Target, a DUF4258 domain-containing protein from the TACK group: MGIKEIDFTAHAKEKLKRLMGLGVTKEKVLEIIRNPEKIVYGRYGRRIAQGLLTGELVLRIVYEENEKILVITVYPCRRERYK

Starting nanobody, numbered sequentially along the chain: QVQLVESGGGLVQAGGSLRLSCAASGRSISDFAMGWFRQAQGKEREFVATIIDSNGRTYYTNSVKGRFTISRDDATNTVYLQMNSLKPEDTAIYYCAAAGEIPRRKIREASAYDYWGQGTQVTVSS

A model of the two together, with the target as the first chain:
């Protein structure tokens, strides 16, 4: 099975509320984690998944991947054109 | 910095099998996308397979699908390439590679990978 349980920190839930107007929803986060345009690897299971949000914006999702996926925070940023 | 050392290469008859190992040190393989590339004499290095997350998401070049399997063992910090139904066309030096960040569109490109092993020779006789 390739599907893990996904949970959100209180901080991530607050970010979702603040970013709702940009289309940042739990469903968008799950979509990007499942099929990201880019993954940046950190240490100790920390990762950043990046996917298209709208226009020139991407959504970056900071999460930890162990037995479960825990979304730590999300934030929009400008997409690098050739990456 | 991560150091990668491949092993398990050798001479094998067509139809046979080999398992390549890539032992990593210095950093955990969980900190990277891990892949295999190969280079036949006189040719450019080409993509074989990559494993990008702990869910086992993998990518393969078409010519090896169904015959080769990439896997990882985080506890031993080792990546494997199980090669079955080997063909003379699989003869090459096989390289293990690691990427600290990986755009999906560049998974198959050697330029996306930051660290490389020295390679292990696989020779498939007809």
């Amino acid at each position: 099975m390739g599907i893990k349980e996904i949970d959100f920190t209180a901080h991530a839930k607050e970010k979702l509320k603040r970013l709702m107007g940009l289309g940042v929803t739990k469903e968008k986060v799950l979509e990007i984690i499942r099929n990201p345009e880019k993954i940046v690897y950190g240490r100790y299971g920390r990762r950043i998944a990046q996917g298209l949000l709208t226009g020139e914006l991407v959504l970056r999702i900071v999460y930890e991947e162990n037995e479960k996926i825990l979304v730590i925070t999300v934030y929009p940023c400008r997409r690098e054109r050739y990456k | 910095q991560v150091q990668l050392v491949e092993s398990g290469g050798g001479l094998v008859q067509a139809g046979g099998s080999l398992r390549l190992s890539c032992a990593a040190s210095g950093r955990s393989i969980s900190d990277f996308a891990m892949g295999w590339f190969r280079q036949a004499q006189g040719k450019e290095r080409e993509f074989v397979a990559t494993i990008i997350d702990s869910n086992g998401r993998t990518y393969y070049t078409n010519s090896v699908k169904g015959r080769f399997t990439i896997s990882r063992d985080d506890a031993t910090n080792t990546v494997y390439l199980q090669m079955n139904s080997l063909k003379p066309e699989d003869t090459a030096i096989y390289y293990c590679a690691a990427a600290g960040e990986i755009p999906r569109r560049k998974i198959r490109e050697a330029s996306a990978y930051d660290y490389w092993g020295q390679g292990t020779q696989v020779t498939v006789s007809s």

All structures and binding outcomes described here were computed, and none came from measurement.

The first candidate carried Asp31Phe in the binder's CDR1, where the aspartate had rested against target Arg43. The predicted effect was negative, and the starting design remained the current lead. The variant could not be placed reliably on the target, so its contacts were unknown. A small acidic residue may suit the neighborhood of that arginine better than a bulky ring.

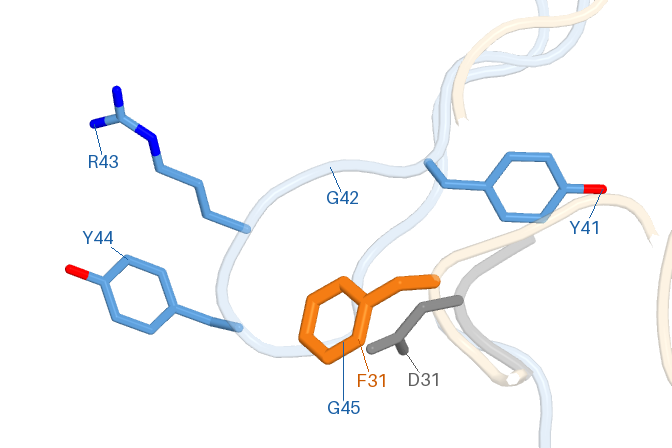
Asp31Phe, with the old side chain in gray, the new one in orange and target residues Tyr41 to Gly45 in blue. Each close-up shows one of several predicted models, with close polar atoms joined by dashes; the text follows the consensus of the predictions, so the two can differ.

Arg27Tyr replaced a CDR1 arginine that lay close to the like charge of target Arg43. The calculation disfavored it. No dependable pose emerged, leaving no contacts to explain why removing an apparent repulsion did not help.

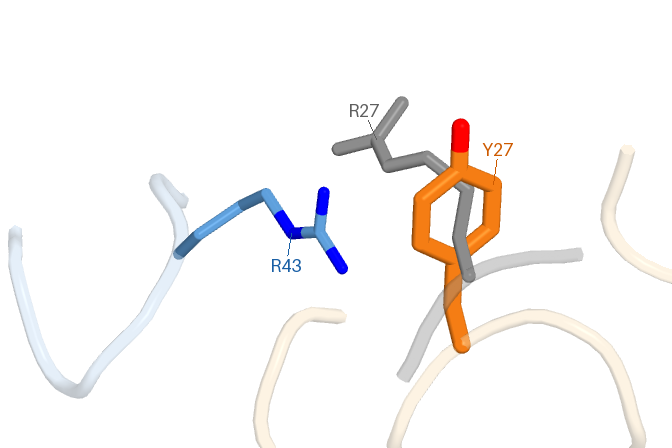
Arg27Tyr beside target Arg43.

Phe32Trp enlarged a CDR1 ring that had only grazed target Tyr41. This candidate was expected to be a much weaker binder, and its position on the target was uncertain. With so little direct contact, the phenylalanine may have mattered mainly by supporting the shape of the binder's loops.

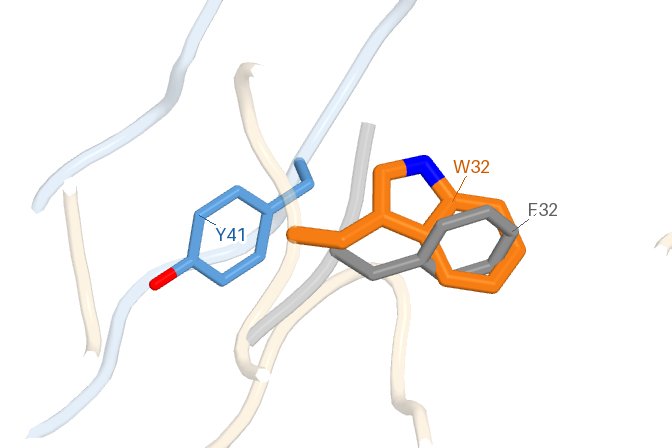
Phe32Trp laid onto the earlier design's pose, with target Tyr41.

Next door, Ala33Val added bulk to a residue that sat directly against target Tyr41. The predicted effect was strongly negative. Again no trustworthy complex was obtained, but a plausible reading is that the space beside the tyrosine admitted a methyl group and not a branched side chain.

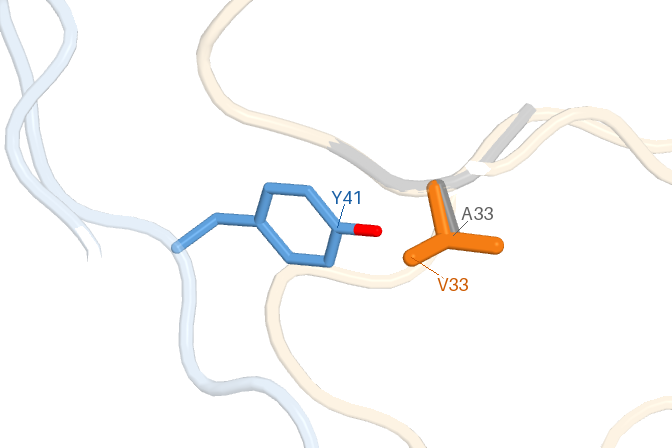
Ala33Val superimposed on the earlier design's pose, next to target Tyr41.

In CDR2, Asn55Phe replaced a residue that touched target Lys4 and hydrogen-bonded to target Glu65. The modelled interaction got stronger, and this candidate became the current lead. The ring lay against target Lys4, Glu65 and Ile69. Binder Ser54 also gained a backbone hydrogen bond with target Glu65, and binder Ile102 met target Tyr41. Covering the isoleucine and the carbon stretches of the charged side chains was probably worth more than an exposed hydrogen bond, for which water competes.

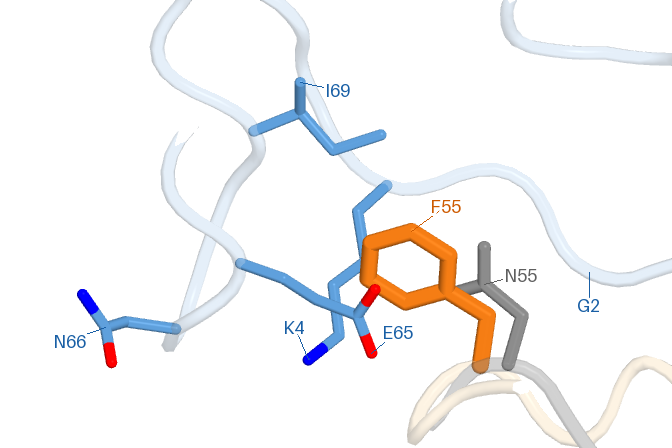
Asn55Phe among target Lys4, Glu65, Asn66 and Ile69.

Asp53Arg reversed the charge of a CDR2 residue lying near the similarly negative target Glu65. The replacement was expected to reduce affinity. The arginine now sat near the positive target Lys4 and Arg47, apparently trading one repulsion for another. Neighboring contacts changed as well: binder Ile52 and Ser54 lost their backbone hydrogen bonds with target Tyr41 and Glu65, respectively, and binder Phe55 left Glu65 for target Ile33 and Arg34.

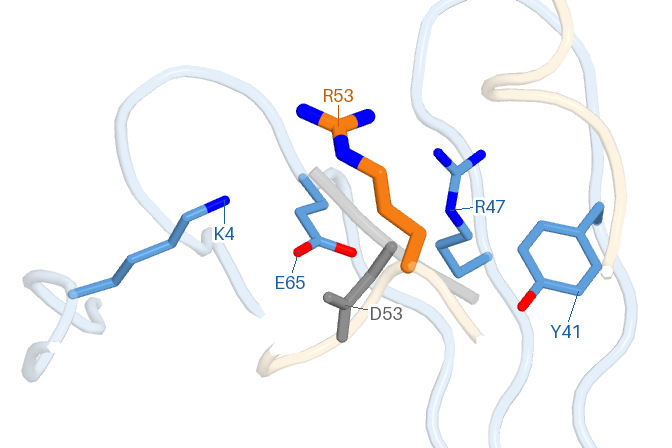
Asp53Arg with target Lys4, Tyr41, Arg47 and Glu65.

Ser30Gln lengthened a CDR1 residue that made a backbone hydrogen bond with target Arg47. The predicted effect was about neutral, and the serine stayed. The bond persisted with glutamine, as might be expected of a contact that does not use the binder's side chain.

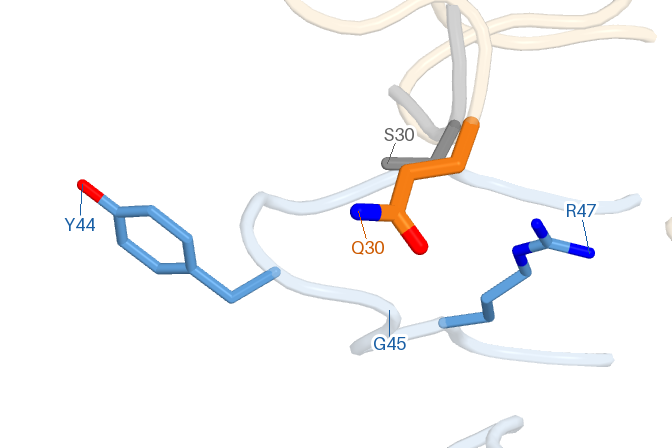
Ser30Gln near target Tyr44, Gly45 and Arg47.

In CDR3, Pro103Ile replaced a proline that made only glancing contact with target Glu37 and Lys38. The calculation favored it, and it joined Asn55Phe in the current lead. The isoleucine settled against target Lys38 and Tyr82, and binder Lys106 gained a hydrogen bond to the backbone of target Lys83, although binder Glu101 and Ile102 lost packing against target Lys38 and Tyr41. This part of CDR3 paired backbone to backbone with a target strand, so a beta-branched residue, which prefers an extended chain, probably suited it better than proline.

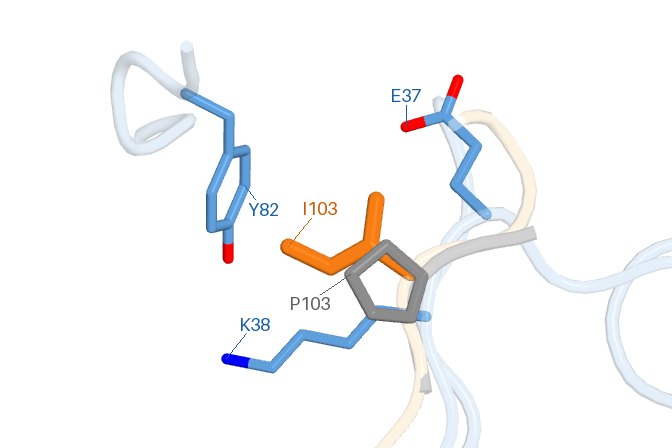
Pro103Ile with target Glu37, Lys38 and Tyr82.

Phe55Ile exchanged the CDR2 ring, then lying against target Glu65 and Ile69, for a smaller aliphatic group. The modelled interaction got weaker. The isoleucine packed only against target Lys4, to which binder Ser54 gained a hydrogen bond, while binder Lys106 lost its bond to target Lys83. Hydrophobicity alone seemed insufficient here, and the reach and flat face of the ring probably counted.

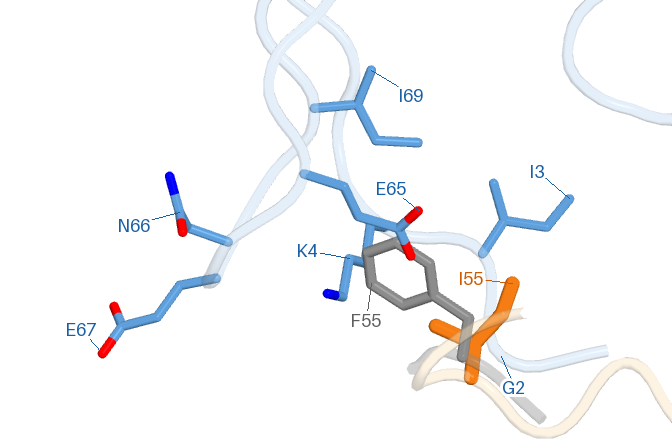
Phe55Ile amid target residues including Lys4, Glu65 and Ile69.

Ile103Val trimmed a carbon from the CDR3 side chain that touched target Lys38 and Tyr82. Predicted affinity hardly moved, and the current lead kept its isoleucine. Valine held on to Lys38 but not Tyr82, and the bond from binder Lys106 to target Lys83 disappeared. Those lost contacts therefore looked dispensable, which supported the idea that the earlier gain came from putting a beta-branched residue in place of proline.

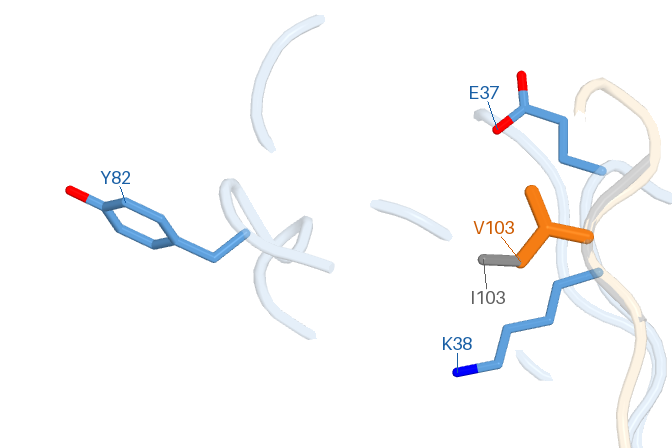
Ile103Val with target Glu37, Lys38 and Tyr82.

Arg27Tyr was then tried on the current lead, in which the arginine leaned against target Arg43 despite their shared charge. Once more the predicted effect was negative. This time the complex could be interpreted, and the tyrosine made no lasting contact with the target. Arginines can stack against each other, and such packing may have outweighed the repulsion.

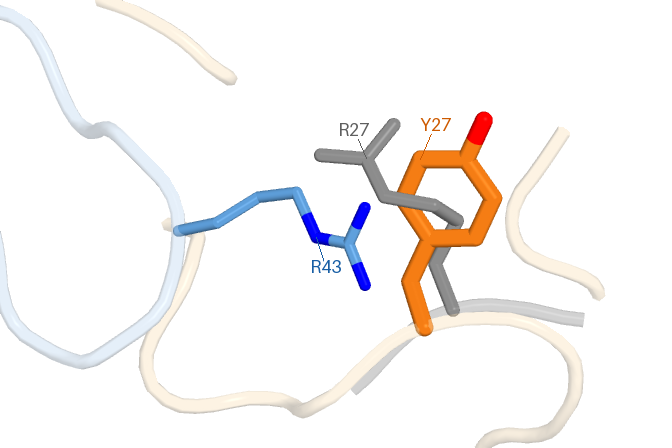
Arg27Tyr and the nearby target Arg43.

Ile52Phe put a ring at a CDR2 position that made a backbone hydrogen bond with target Tyr41. The candidate was expected to be a weaker binder. The phenylalanine kept that bond and added packing against target Pro36 and Ile39, but target Glu65 lost its backbone hydrogen bond with binder Ser54 and its contact with binder Phe55. The larger side chain probably levered the rest of CDR2 away from its site.

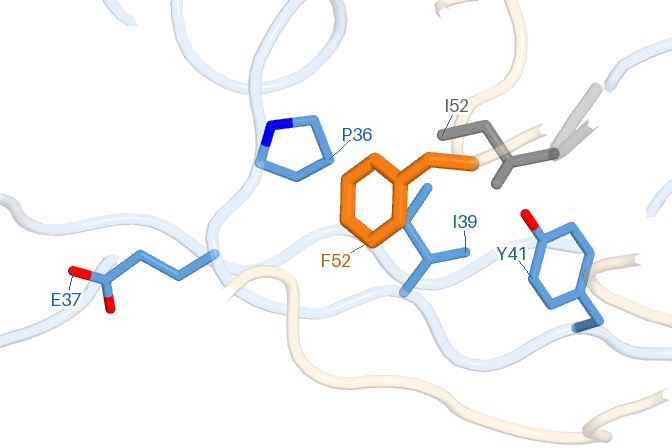
Ile52Phe with target Pro36, Glu37, Ile39 and Tyr41.

Arg105Ile removed a CDR3 arginine that hydrogen-bonded to the backbone of target Tyr82 and lay against target Lys83. The calculation showed no real preference, and the replacement was not carried forward. The isoleucine found no steady partner, which suggested that the arginine's contacts at the end of the target chain had contributed little.

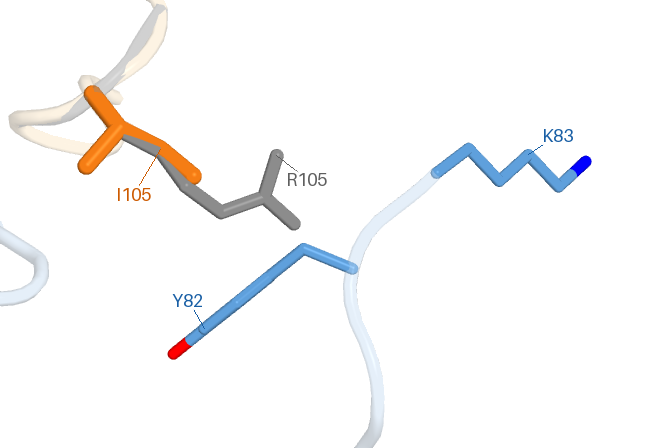
Arg105Ile near target Tyr82 and Lys83.

Phe32Glu put an acid in place of the CDR1 ring that brushed target Tyr41. It was strongly disfavored by the calculation. The glutamate touched the tyrosine just as lightly, and the changes elsewhere, including binder Arg27 no longer packing against target Arg43, hardly explained so large an effect. Together with the tryptophan result, this pointed to a structural need for the size and nonpolar character of phenylalanine.

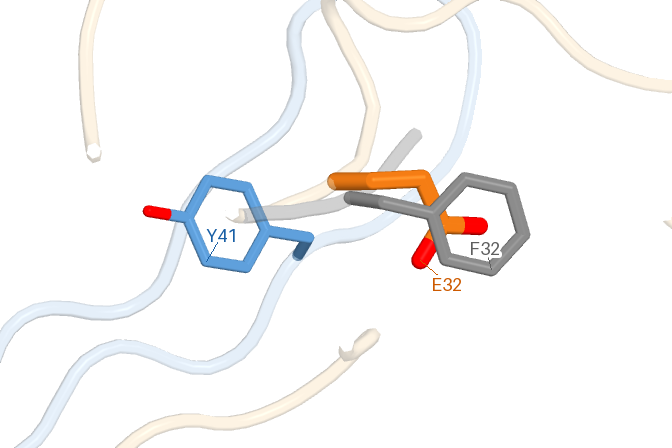
Phe32Glu beside target Tyr41.

Tyr59Gly deleted a CDR2 side chain that had marginal contact with target Asn35. The modelled interaction weakened. The glycine made no stable contact, but so little was lost at the interface that the cause may have lain within the binder, where glycine would remove packing and loosen the backbone.

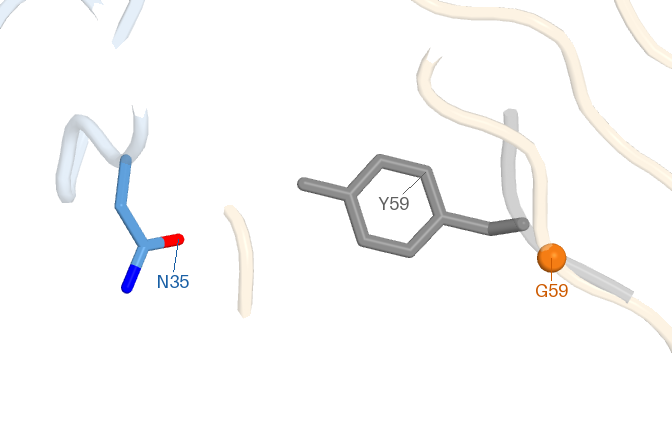
Tyr59Gly near target Asn35.

Arg104Ile replaced a CDR3 arginine that hydrogen-bonded to target Asn35 and the backbone of target Pro36, lay against Asn35 and target Glu37, and paired its main chain with that of Glu37. The replacement was expected to enhance affinity greatly, and it entered the current lead. The isoleucine kept the main-chain bond and packed against Pro36 and Glu37. Elsewhere, binder Phe55, Arg57 and Glu101 gained contacts with target Glu67, Ile3 and Lys38, respectively. A compact, beta-branched side chain probably steadied the strand pairing and covered the proline, whereas the flexible arginine had to be pinned down to make its hydrogen bonds.

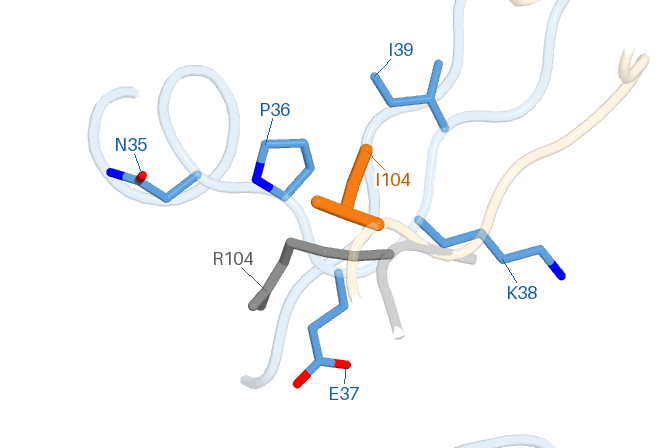
Arg104Ile along target residues Asn35 to Ile39.

Gly100Arg added a long side chain to a CDR3 residue whose backbone paired with that of target Tyr41. Predicted binding was essentially unchanged, and the glycine was retained. The arginine made the same backbone bond and nothing more, while binder Phe55 lost touch with target Glu67. The position appeared to work through its main chain.

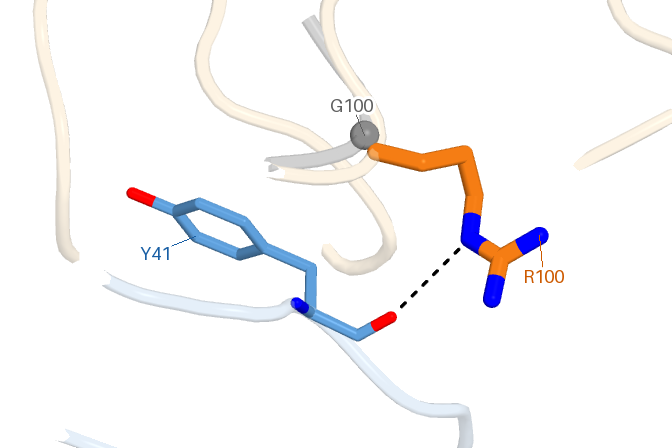
Gly100Arg beside target Tyr41.

Phe55Asp placed a short acid where the CDR2 ring now spanned target Glu65, Glu67, Lys68 and Ile69. The predicted effect was negative. The aspartate formed a salt bridge with target Lys4, but the ring's contacts were gone, binder Ser54 lost its hydrogen bonds with target Glu65, and binder Arg57 parted from target Ile3. The salt bridge seemed a poor exchange for broad packing, and the nearby target glutamates may also have repelled the new charge.

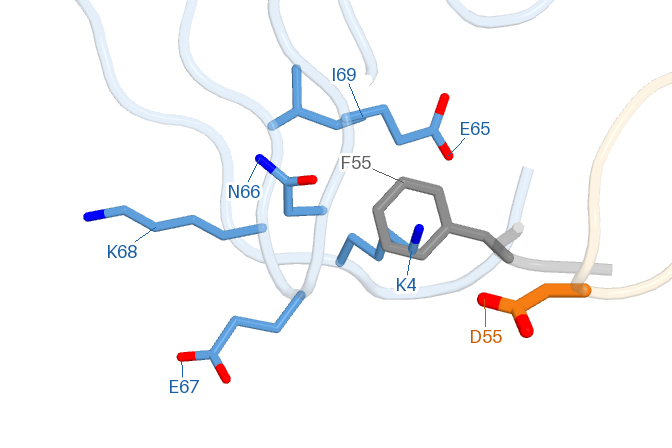
Phe55Asp with target Lys4 and Glu65 to Ile69.

Arg105Lys kept the positive charge at a CDR3 position that by then only skimmed target Tyr82. The modelled interaction stayed about as strong, and the current lead was unchanged. The lysine had no persistent contact, and binder Phe55 and Arg57 lost their packing against target Glu67 and Ile3 at no evident cost. As with isoleucine, the side chain here seemed to matter little.

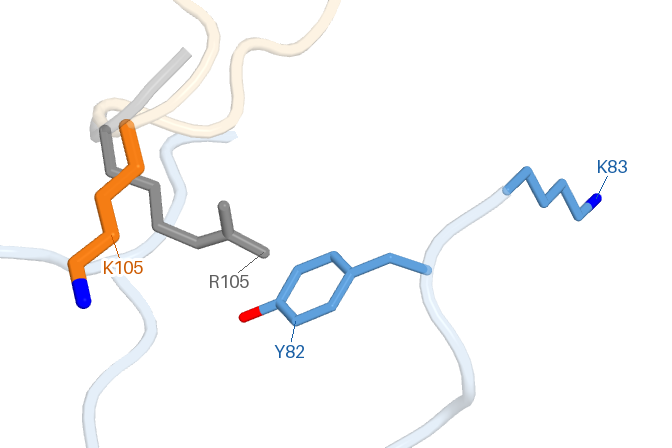
Arg105Lys near target Tyr82 and Lys83.

The best design overall was Asn55Phe/Pro103Ile/Arg104Ile. It was expected to be a much stronger binder than the starting nanobody, and its interface was predicted with confidence.

Final sequence: QVQLVESGGGLVQAGGSLRLSCAASGRSISDFAMGWFRQAQGKEREFVATIIDSFGRTYYTNSVKGRFTISRDDATNTVYLQMNSLKPEDTAIYYCAAAGEIIIRKIREASAYDYWGQGTQVTVSS

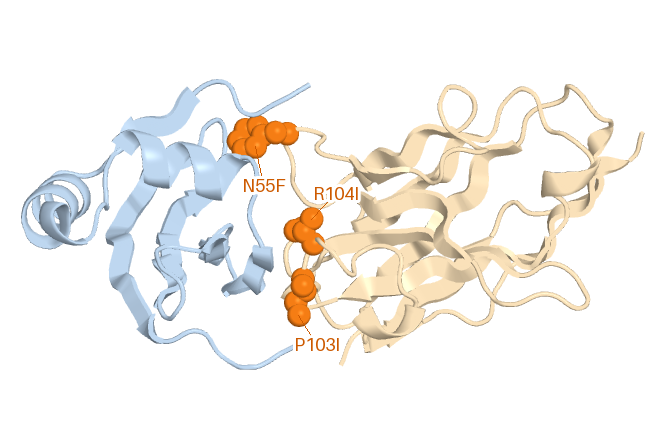
The whole final complex, with the target in pale blue, the binder in pale orange and the side chains of Asn55Phe/Pro103Ile/Arg104Ile as orange spheres.

The predictions favored a binder whose CDR3 ran along the target strand from Glu37 to Tyr41, with binder positions 100, 102 and 104 supplying backbone hydrogen bonds. Beta-branched, nonpolar side chains suited the end of this stretch: isoleucine at binder 104, against target Pro36 and Glu37, gave the largest gain, and either isoleucine or valine served at binder 103, against target Lys38. In CDR2, the calculation preferred phenylalanine at 55, over target Glu65 and Ile69, to asparagine, isoleucine or aspartate, with binder Ser54 hydrogen-bonding to Glu65 alongside. In CDR1, it favored keeping the small Ala33 against target Tyr41, with binder Phe32 next to it.

The replacements most strongly disfavored were those at binder positions 32 and 33. The predictions also argued against a ring at binder 27, 31 or 52, an arginine at 53 and a glycine at 59, while binder positions 30, 100 and 105 tolerated the replacements tried without benefit. Overall, they favored well-fitted nonpolar packing around an intact backbone pairing over side-chain hydrogen bonds at binder 55 and 104, and they gave no reward for the replacements that removed apparent charge clashes.